Client: The target is a bacterial cyclic diguanosine monophosphate-binding protein.

Target sequence: MTERRRFSRIIYQAPALIEQGDSVMQATIQDLSLHGLRLQTEDAKSLDLSLPVEVGFSFTQSEQVVQLRASIVLITGNEIRLKINNIDLESISQLKRFIELNVGNDELLHRELEHLANLGEE

Starting minibinder sequence: SLLSKEELRIMALAFLIWAVSFIVEARKENGGEVTKEEREEFIEDLREEAKEFLSEEQIQLFIKFFERFV

The two are predicted to dock like this:
Amino acid sequence: MTERRRFSRIIYQAPALIEQGDSVMQATIQDLSLHGLRLQTEDAKSLDLSLPVEVGFSFTQSEQVVQLRASIVLITGNEIRLKINNIDLESISQLKRFIELNVGNDELLHRELEHLANLGEE
Amino acid sequence: SLLSKEELRIMALAFLIWAVSFIVEARKENGGEVTKEEREEFIEDLREEAKEFLSEEQIQLFIKFFERFV
């Protein structure tokens, strides 16, 4: 079991778009975690590791789309490891809507989401 | 705390993306349920990833949120 600590189950193989400057490429999300994302793409070698990327993907069973700004940690063959640097306000709204549609919509849930979103506020 | 306020906020949002994606996919695979084994695996992975950056109190908030839906 401990051998899997860094390789949480890939819950879904979601298609994603990676953008860097004028480059746009299709990718598949392999892994999500607290620290970032791992993706696969045949076009990984076209990316400049010193520049940020924008990553867009849809949640399963939803039209909700998340956009992330990330930095490239490592590219190995067709695998890209990203560290999330920012999640914009529209994506936070999409995430909230996704949660409401899939796990419930009540006042206690909304209060818990606000608490988590403001973690680190005194 | 080892993280800035903005870093903590980003980590909380990344947690939400990860946790809800996990719940939705596990429910699809298991006919509407997250299994006991899947729940325990997620919590173990969460603790392992978070222990260097988050307090036990913060980790418990993440676990509490996740367990509300499993």

Consultant: All structures and binding outcomes here are computed predictions, not measurements.

Client: How do Phe53Tyr and Arg68Trp together affect the binder's strength?

Consultant: Predicted strength is essentially unaffected, so the starting design remains the baseline. At loop position 53, either ring rests against target His35. In helix 3, position 68 trades a salt bridge with target Glu112 for packing against target Leu108 and Leu109, perhaps an even exchange.

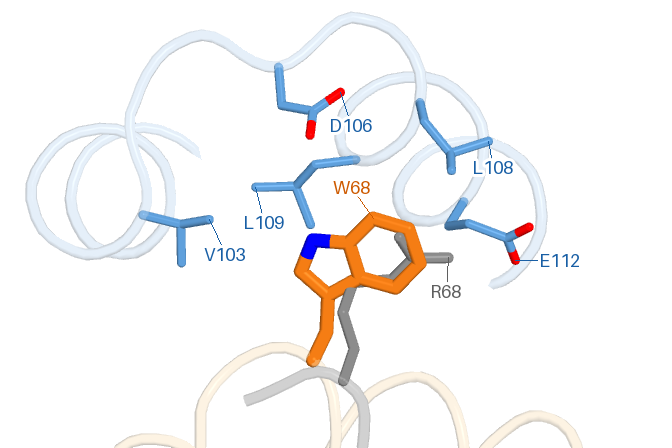
Arg68Trp, with the old side chain gray, the new one orange, and target residues including Leu108, Leu109 and Glu112 blue. Here and below, any dashes link polar atoms that lie close in one sampled model; the text counts only contacts that most of the models share.

Client: Is Phe15Val with Phe53Lys beneficial, detrimental or neutral?

Consultant: Detrimental, by prediction. In the baseline, binder Phe15 in helix 1 meets target Leu34, and binder Phe53 meets target His35. Losing both rings may undermine that patch, but the variant cannot be placed reliably, and neither substitution can be blamed alone.

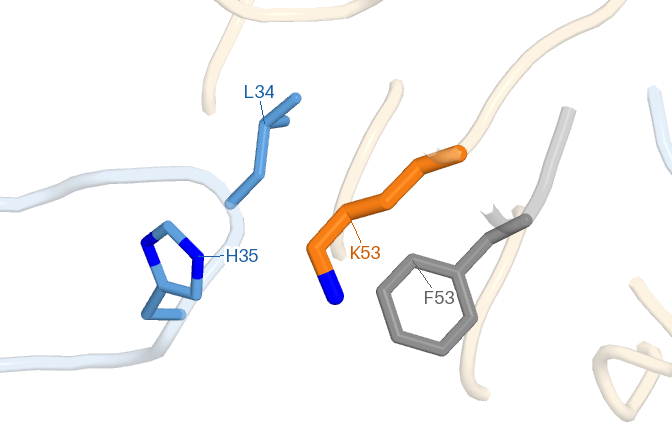
Phe53Lys beside target Leu34 and His35.

Client: Would you rate Arg9Met with Ser21Glu positive, negative or null for affinity?

Consultant: Strongly negative, as modelled. Both original helix 1 residues only graze the target, position 9 near its Leu89, Ile92 and Ala117, and position 21 near its Ile11 and Phe59. No dependable pose emerges. A charge beside those nonpolar residues at 21 could be costly, though that effect is not isolated.

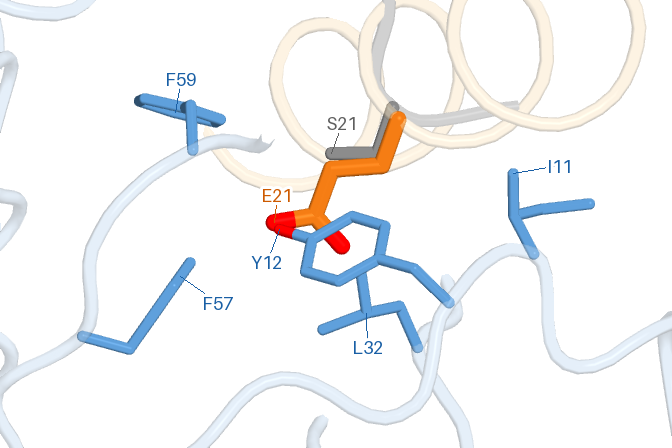
Ser21Glu, laid onto the earlier design's pose, near target Ile11, Tyr12, Leu32, Phe57 and Phe59.

Client: Which binds more tightly, the baseline or a variant with Phe22Tyr and Gln58His?

Consultant: Neither; their predictions look equivalent. Position 22 in helix 1 shifts from brushing target Arg9 to brushing target Ser8 and Ile10. Position 58 in helix 3 lies against target Leu119 either way. Neither substitution is kept.

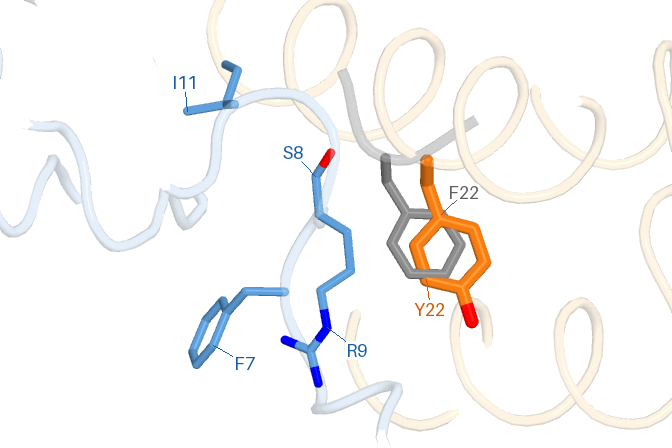
Phe22Tyr near target Phe7, Ser8, Arg9 and Ile11.

Client: Is Ser21Met a gain or a loss for binding?

Consultant: A predicted gain, and it becomes the baseline. Where serine hardly reaches the target, methionine nestles against target Tyr12, Leu32, Phe57 and Phe59. Its long, flexible, nonpolar side chain appears to fill a hydrophobic pocket that serine leaves vacant.

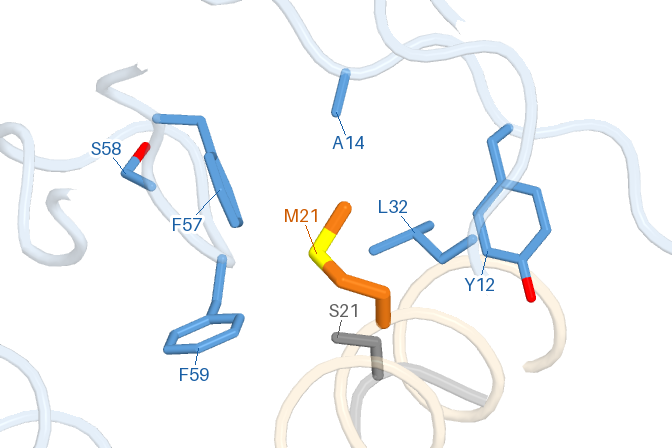
Ser21Met among target Tyr12, Leu32, Phe57 and Phe59.

Client: What does Ile17Asn do to binding strength?

Consultant: Predicted strength falls sharply. This helix 1 isoleucine sits against target Phe57, Ile87 and Leu95, while the variant has no reliable placement. Asparagine is similar in size, but its amide would probably give up water without finding hydrogen-bond partners there.

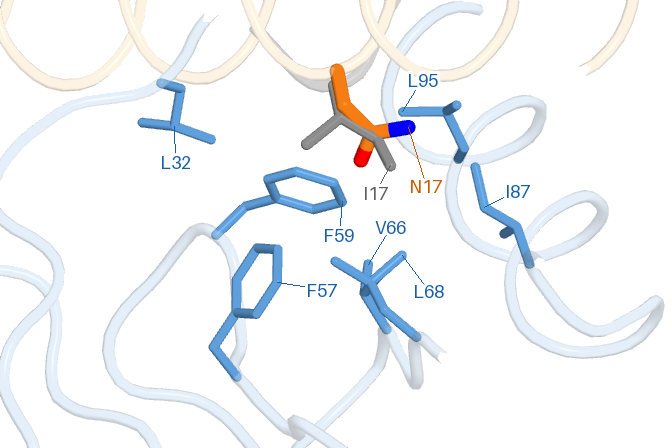
Ile17Asn, laid onto the earlier design's pose, among target Phe57, Phe59, Ile87 and Leu95.

Client: Which label fits Met11Asn: beneficial, detrimental or neutral?

Consultant: Highly detrimental, in the predictions. Binder Met11, in helix 1, leans on target Leu34. With asparagine the binding arrangement becomes uncertain, plausibly because a shorter, polar side chain covers that leucine poorly.

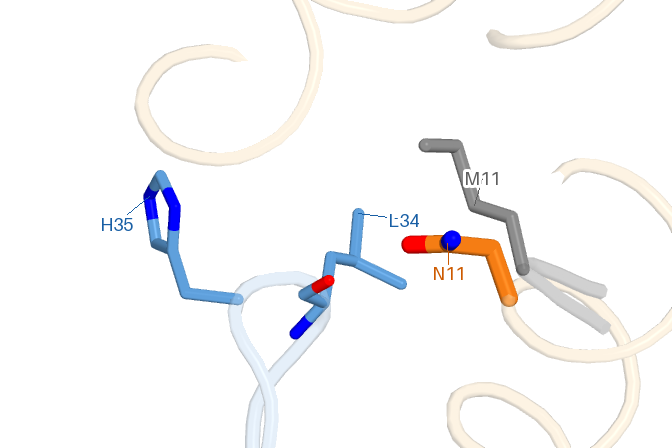
Met11Asn beside target Leu34 and His35.

Client: How does Asp45Asn with Phe53Glu rate for affinity?

Consultant: Positive, as computed, and both join the baseline. Binder Glu53 keeps the packing against target His35 and adds a hydrogen bond that phenylalanine's ring cannot make. Position 45 in helix 2 stays peripheral, skimming target Arg6 instead of Arg4. The new bond is a plausible cause, but the two substitutions are not separated.

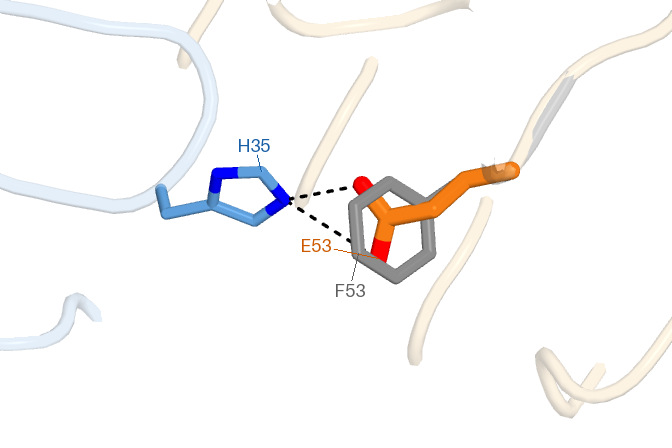
Phe53Glu beside target His35.

Client: Does the Glu29Asp variant or the baseline bind more tightly?

Consultant: They are predicted to be about equal, so the baseline stands. This helix 1 glutamate only skirts target Arg9, Ile10 and Ile11, and aspartate skirts target Ile10. Shortening such a marginal side chain while keeping its charge seems to matter little.

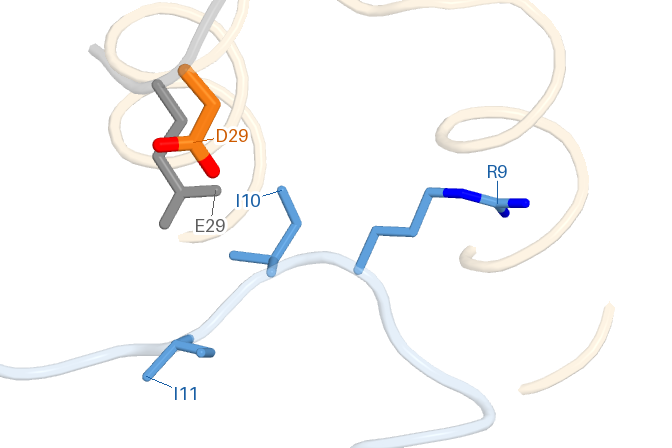
Glu29Asp near target Arg9, Ile10 and Ile11.

Client: Is the reversion Met21Ser a gain or a loss?

Consultant: A large predicted loss. Snug packing against target Tyr12, Leu32, Phe57 and Phe59 gives way to glancing contacts. New hydrogen bonds elsewhere apparently cannot compensate, which supports the value of filling this pocket.

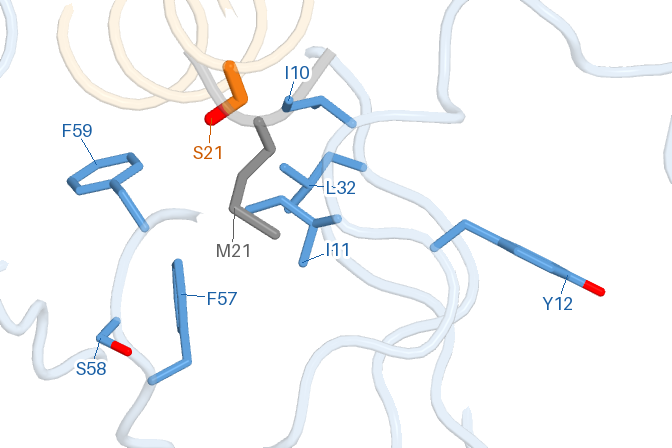
Met21Ser among target Tyr12, Leu32, Phe57 and Phe59.

Client: What is the impact of Met21Thr with Phe22Tyr?

Consultant: Modelled binding strength decreases. Of methionine's partners, threonine retains only target Leu32. Binder Tyr22 keeps the contact with target Ile10 and adds target Arg9. An underfilled pocket is the likelier cause, given the serine result.

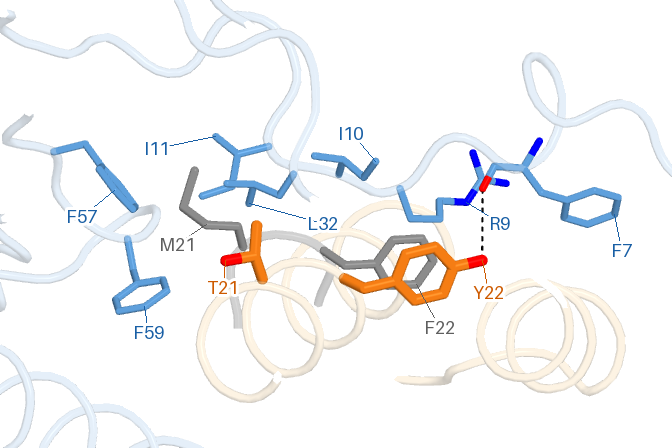
Met21Thr and Phe22Tyr near target Arg9, Ile10, Leu32, Phe57 and Phe59.

Client: How would you label Met21Thr with Gln58His?

Consultant: Detrimental to predicted binding. Threonine reaches target Tyr12 and Leu32 but misses Phe57 and Phe59, while histidine makes firmer contact with target Leu119. Both threonine variants fall behind, suggesting that it is too short for this pocket.

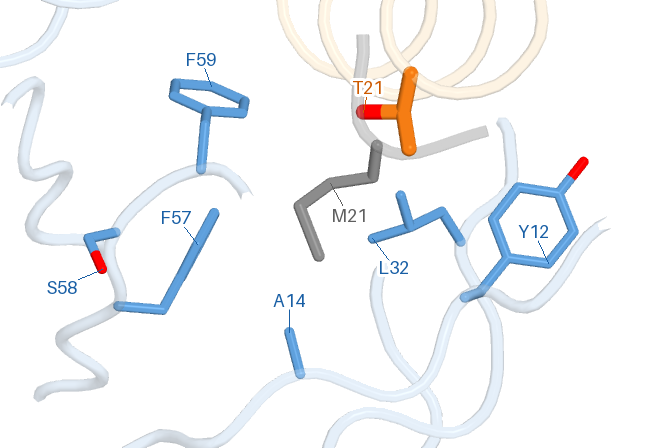
Met21Thr among target Tyr12, Leu32, Phe57 and Phe59.

Client: Is Ile17Phe positive, negative or null for affinity?

Consultant: Strongly negative, by prediction. The ring keeps target Phe57 and Leu95, loses Ile87 and picks up Leu32 and Phe59. Binder Trp18 also loses a hydrogen bond to target Tyr12. The contacts alone hardly explain so large a drop, but alongside the asparagine result it suggests that position 17 needs the proper shape as well as hydrophobicity.

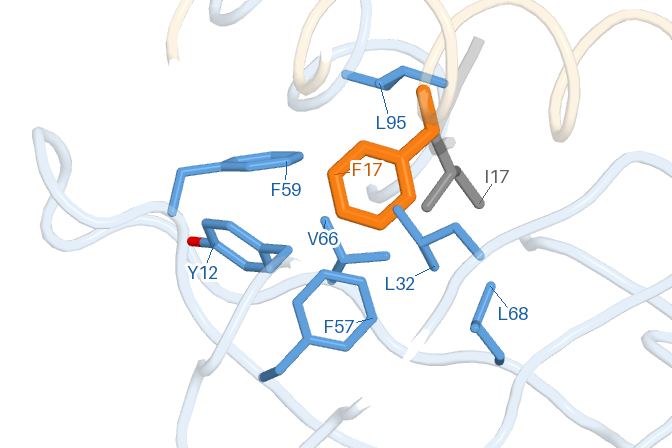
Ile17Phe among target Tyr12, Leu32, Phe57, Phe59 and Leu95.

Client: Which holds the target more tightly, the baseline or Glu44Ile with Glu49Lys?

Consultant: The baseline, by a wide predicted margin. Both positions are in helix 2, and 44 has no lasting target contact in either form. Binder Glu49 forms a salt bridge with target Arg5, lies against target Ser33 and Leu34, and hydrogen-bonds to the latter's backbone. Lysine exchanges all that for a salt bridge with target Asp31, making the charge reversal the likelier culprit.

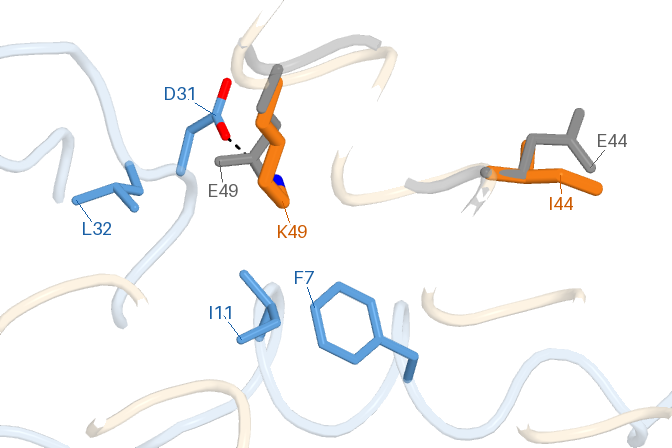
Glu49Lys and Glu44Ile, with the old binder laid onto the new pose, and target Phe7, Ile11, Asp31 and Leu32.

Client: In your view, is Leu61Arg a gain or a loss?

Consultant: A wash, as modelled, so leucine stays. In helix 3, arginine preserves the contact with target His115, adds target Leu119 and forms a salt bridge with target Glu122. However, binder Glu57 now lies near that same glutamate, and repulsion may offset the benefit.

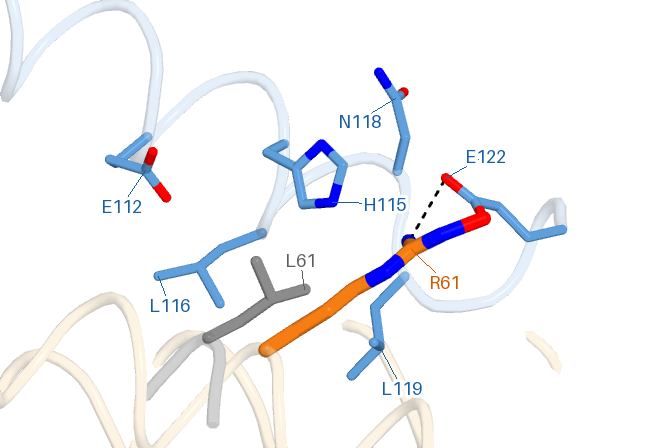
Leu61Arg near target His115, Leu119 and Glu122.

Client: How does binding strength respond to Phe22Arg with Glu44Asp?

Consultant: It is predicted to drop steeply. In the baseline, binder Phe22 rests on target Ile10, while position 44 makes no steady contact. The variant has no trustworthy pose, so it is only a guess that replacing the ring with a charge does the damage.

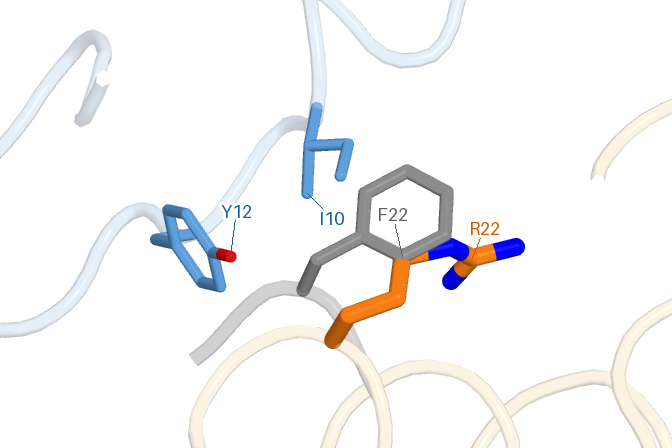
Phe22Arg beside target Ile10 and Tyr12.

Client: Is Ala14Leu with Trp18Thr beneficial, detrimental or neutral?

Consultant: Detrimental, as computed. In helix 1, binder Trp18 covers target Leu32, Ser33 and Leu34 and hydrogen-bonds to target Tyr12 and the Leu32 backbone. Threonine touches target Phe7 and Leu32 without those bonds. Leucine at 14 keeps target Leu34 and adds Ile84. Losing tryptophan probably hurts, though crowding from leucine cannot be excluded.

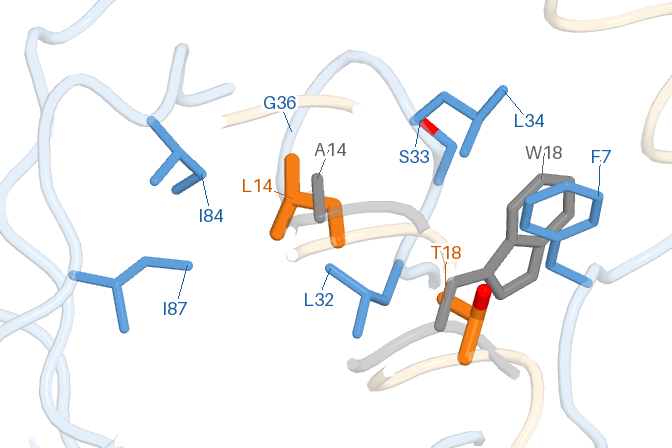
Ala14Leu and Trp18Thr near target Phe7, Leu32, Ser33, Leu34 and Ile84.

Client: How would you rate Glu29Lys with Gln58His for affinity?

Consultant: Positive, by prediction, and both enter the baseline. Histidine settles against target Leu119, which glutamine only grazes. Lysine remains marginal near target Arg9 and Ile10, so its contacts offer no explanation. Gln58His brings no overall improvement in its earlier pairings, and neither substitution earns sole credit.

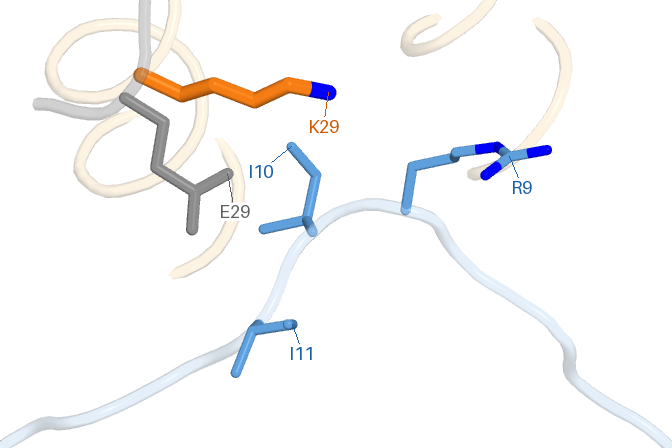
Glu29Lys near target Arg9, Ile10 and Ile11.

Client: Which binds more tightly, this baseline or Phe22Tyr with Glu41Asp?

Consultant: Neither, in the predictions, so the baseline is retained. In helix 2, aspartate turns a glancing approach into packing against target Ser8 and Arg9, with a hydrogen bond to the latter's backbone. Tyrosine at 22 keeps target Ile10 but loses Tyr12. These changes may cancel.

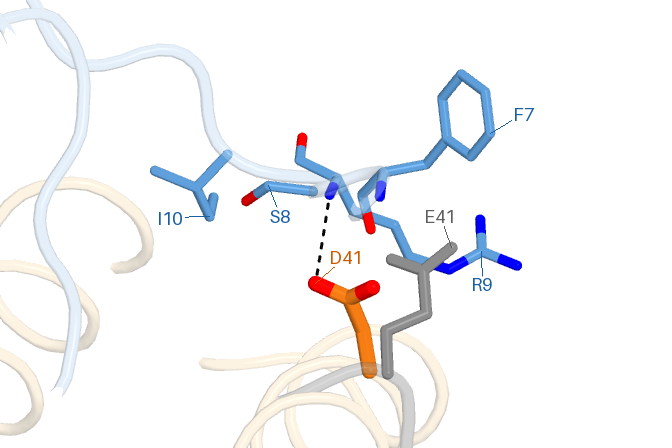
Glu41Asp near target Phe7, Ser8, Arg9 and Ile10.

Client: Which design is best overall?

Consultant: The one carrying Ser21Met, Glu29Lys, Asp45Asn, Phe53Glu and Gln58His. Its predicted binding is far better than the starting design's, and its interface is modelled with confidence.

Final sequence: SLLSKEELRIMALAFLIWAVMFIVEARKKNGGEVTKEEREEFIENLREEAKEELSEEHIQLFIKFFERFV

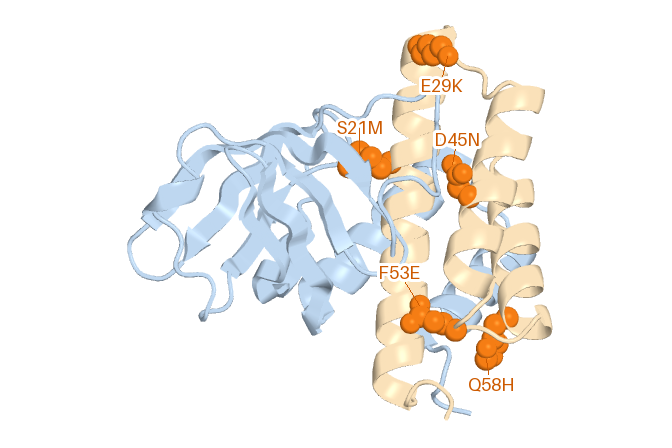
The final complex, with the target pale blue, the binder pale orange, and side chains that differ from the start as orange spheres.

Client: What does this target want from a binder?

Consultant: The predictions favor a closely fitted hydrophobic face on helix 1. Single substitutions give the clearest evidence: methionine at 21 for the pocket of target Tyr12, Leu32, Phe57 and Phe59, isoleucine at 17 against target Phe57 and Leu95, and methionine at 11 over target Leu34.

Paired substitutions more tentatively favor binder Phe15, Trp18 and an aromatic ring at 22, along with glutamate at 49 for the target's Leu34 backbone, glutamate at 53 for its His35, and histidine at 58 against its Leu119. Binder positions 29, 61 and 68 appear more tolerant.

The predictions argue against short polar side chains at 11, 17 and 21, a bulky ring at 17, and probably a negative charge at 21 or a positive one at 22 or 49. They reward filling the hydrophobic pocket, while an extra salt bridge or hydrogen bond at the rim does not necessarily help.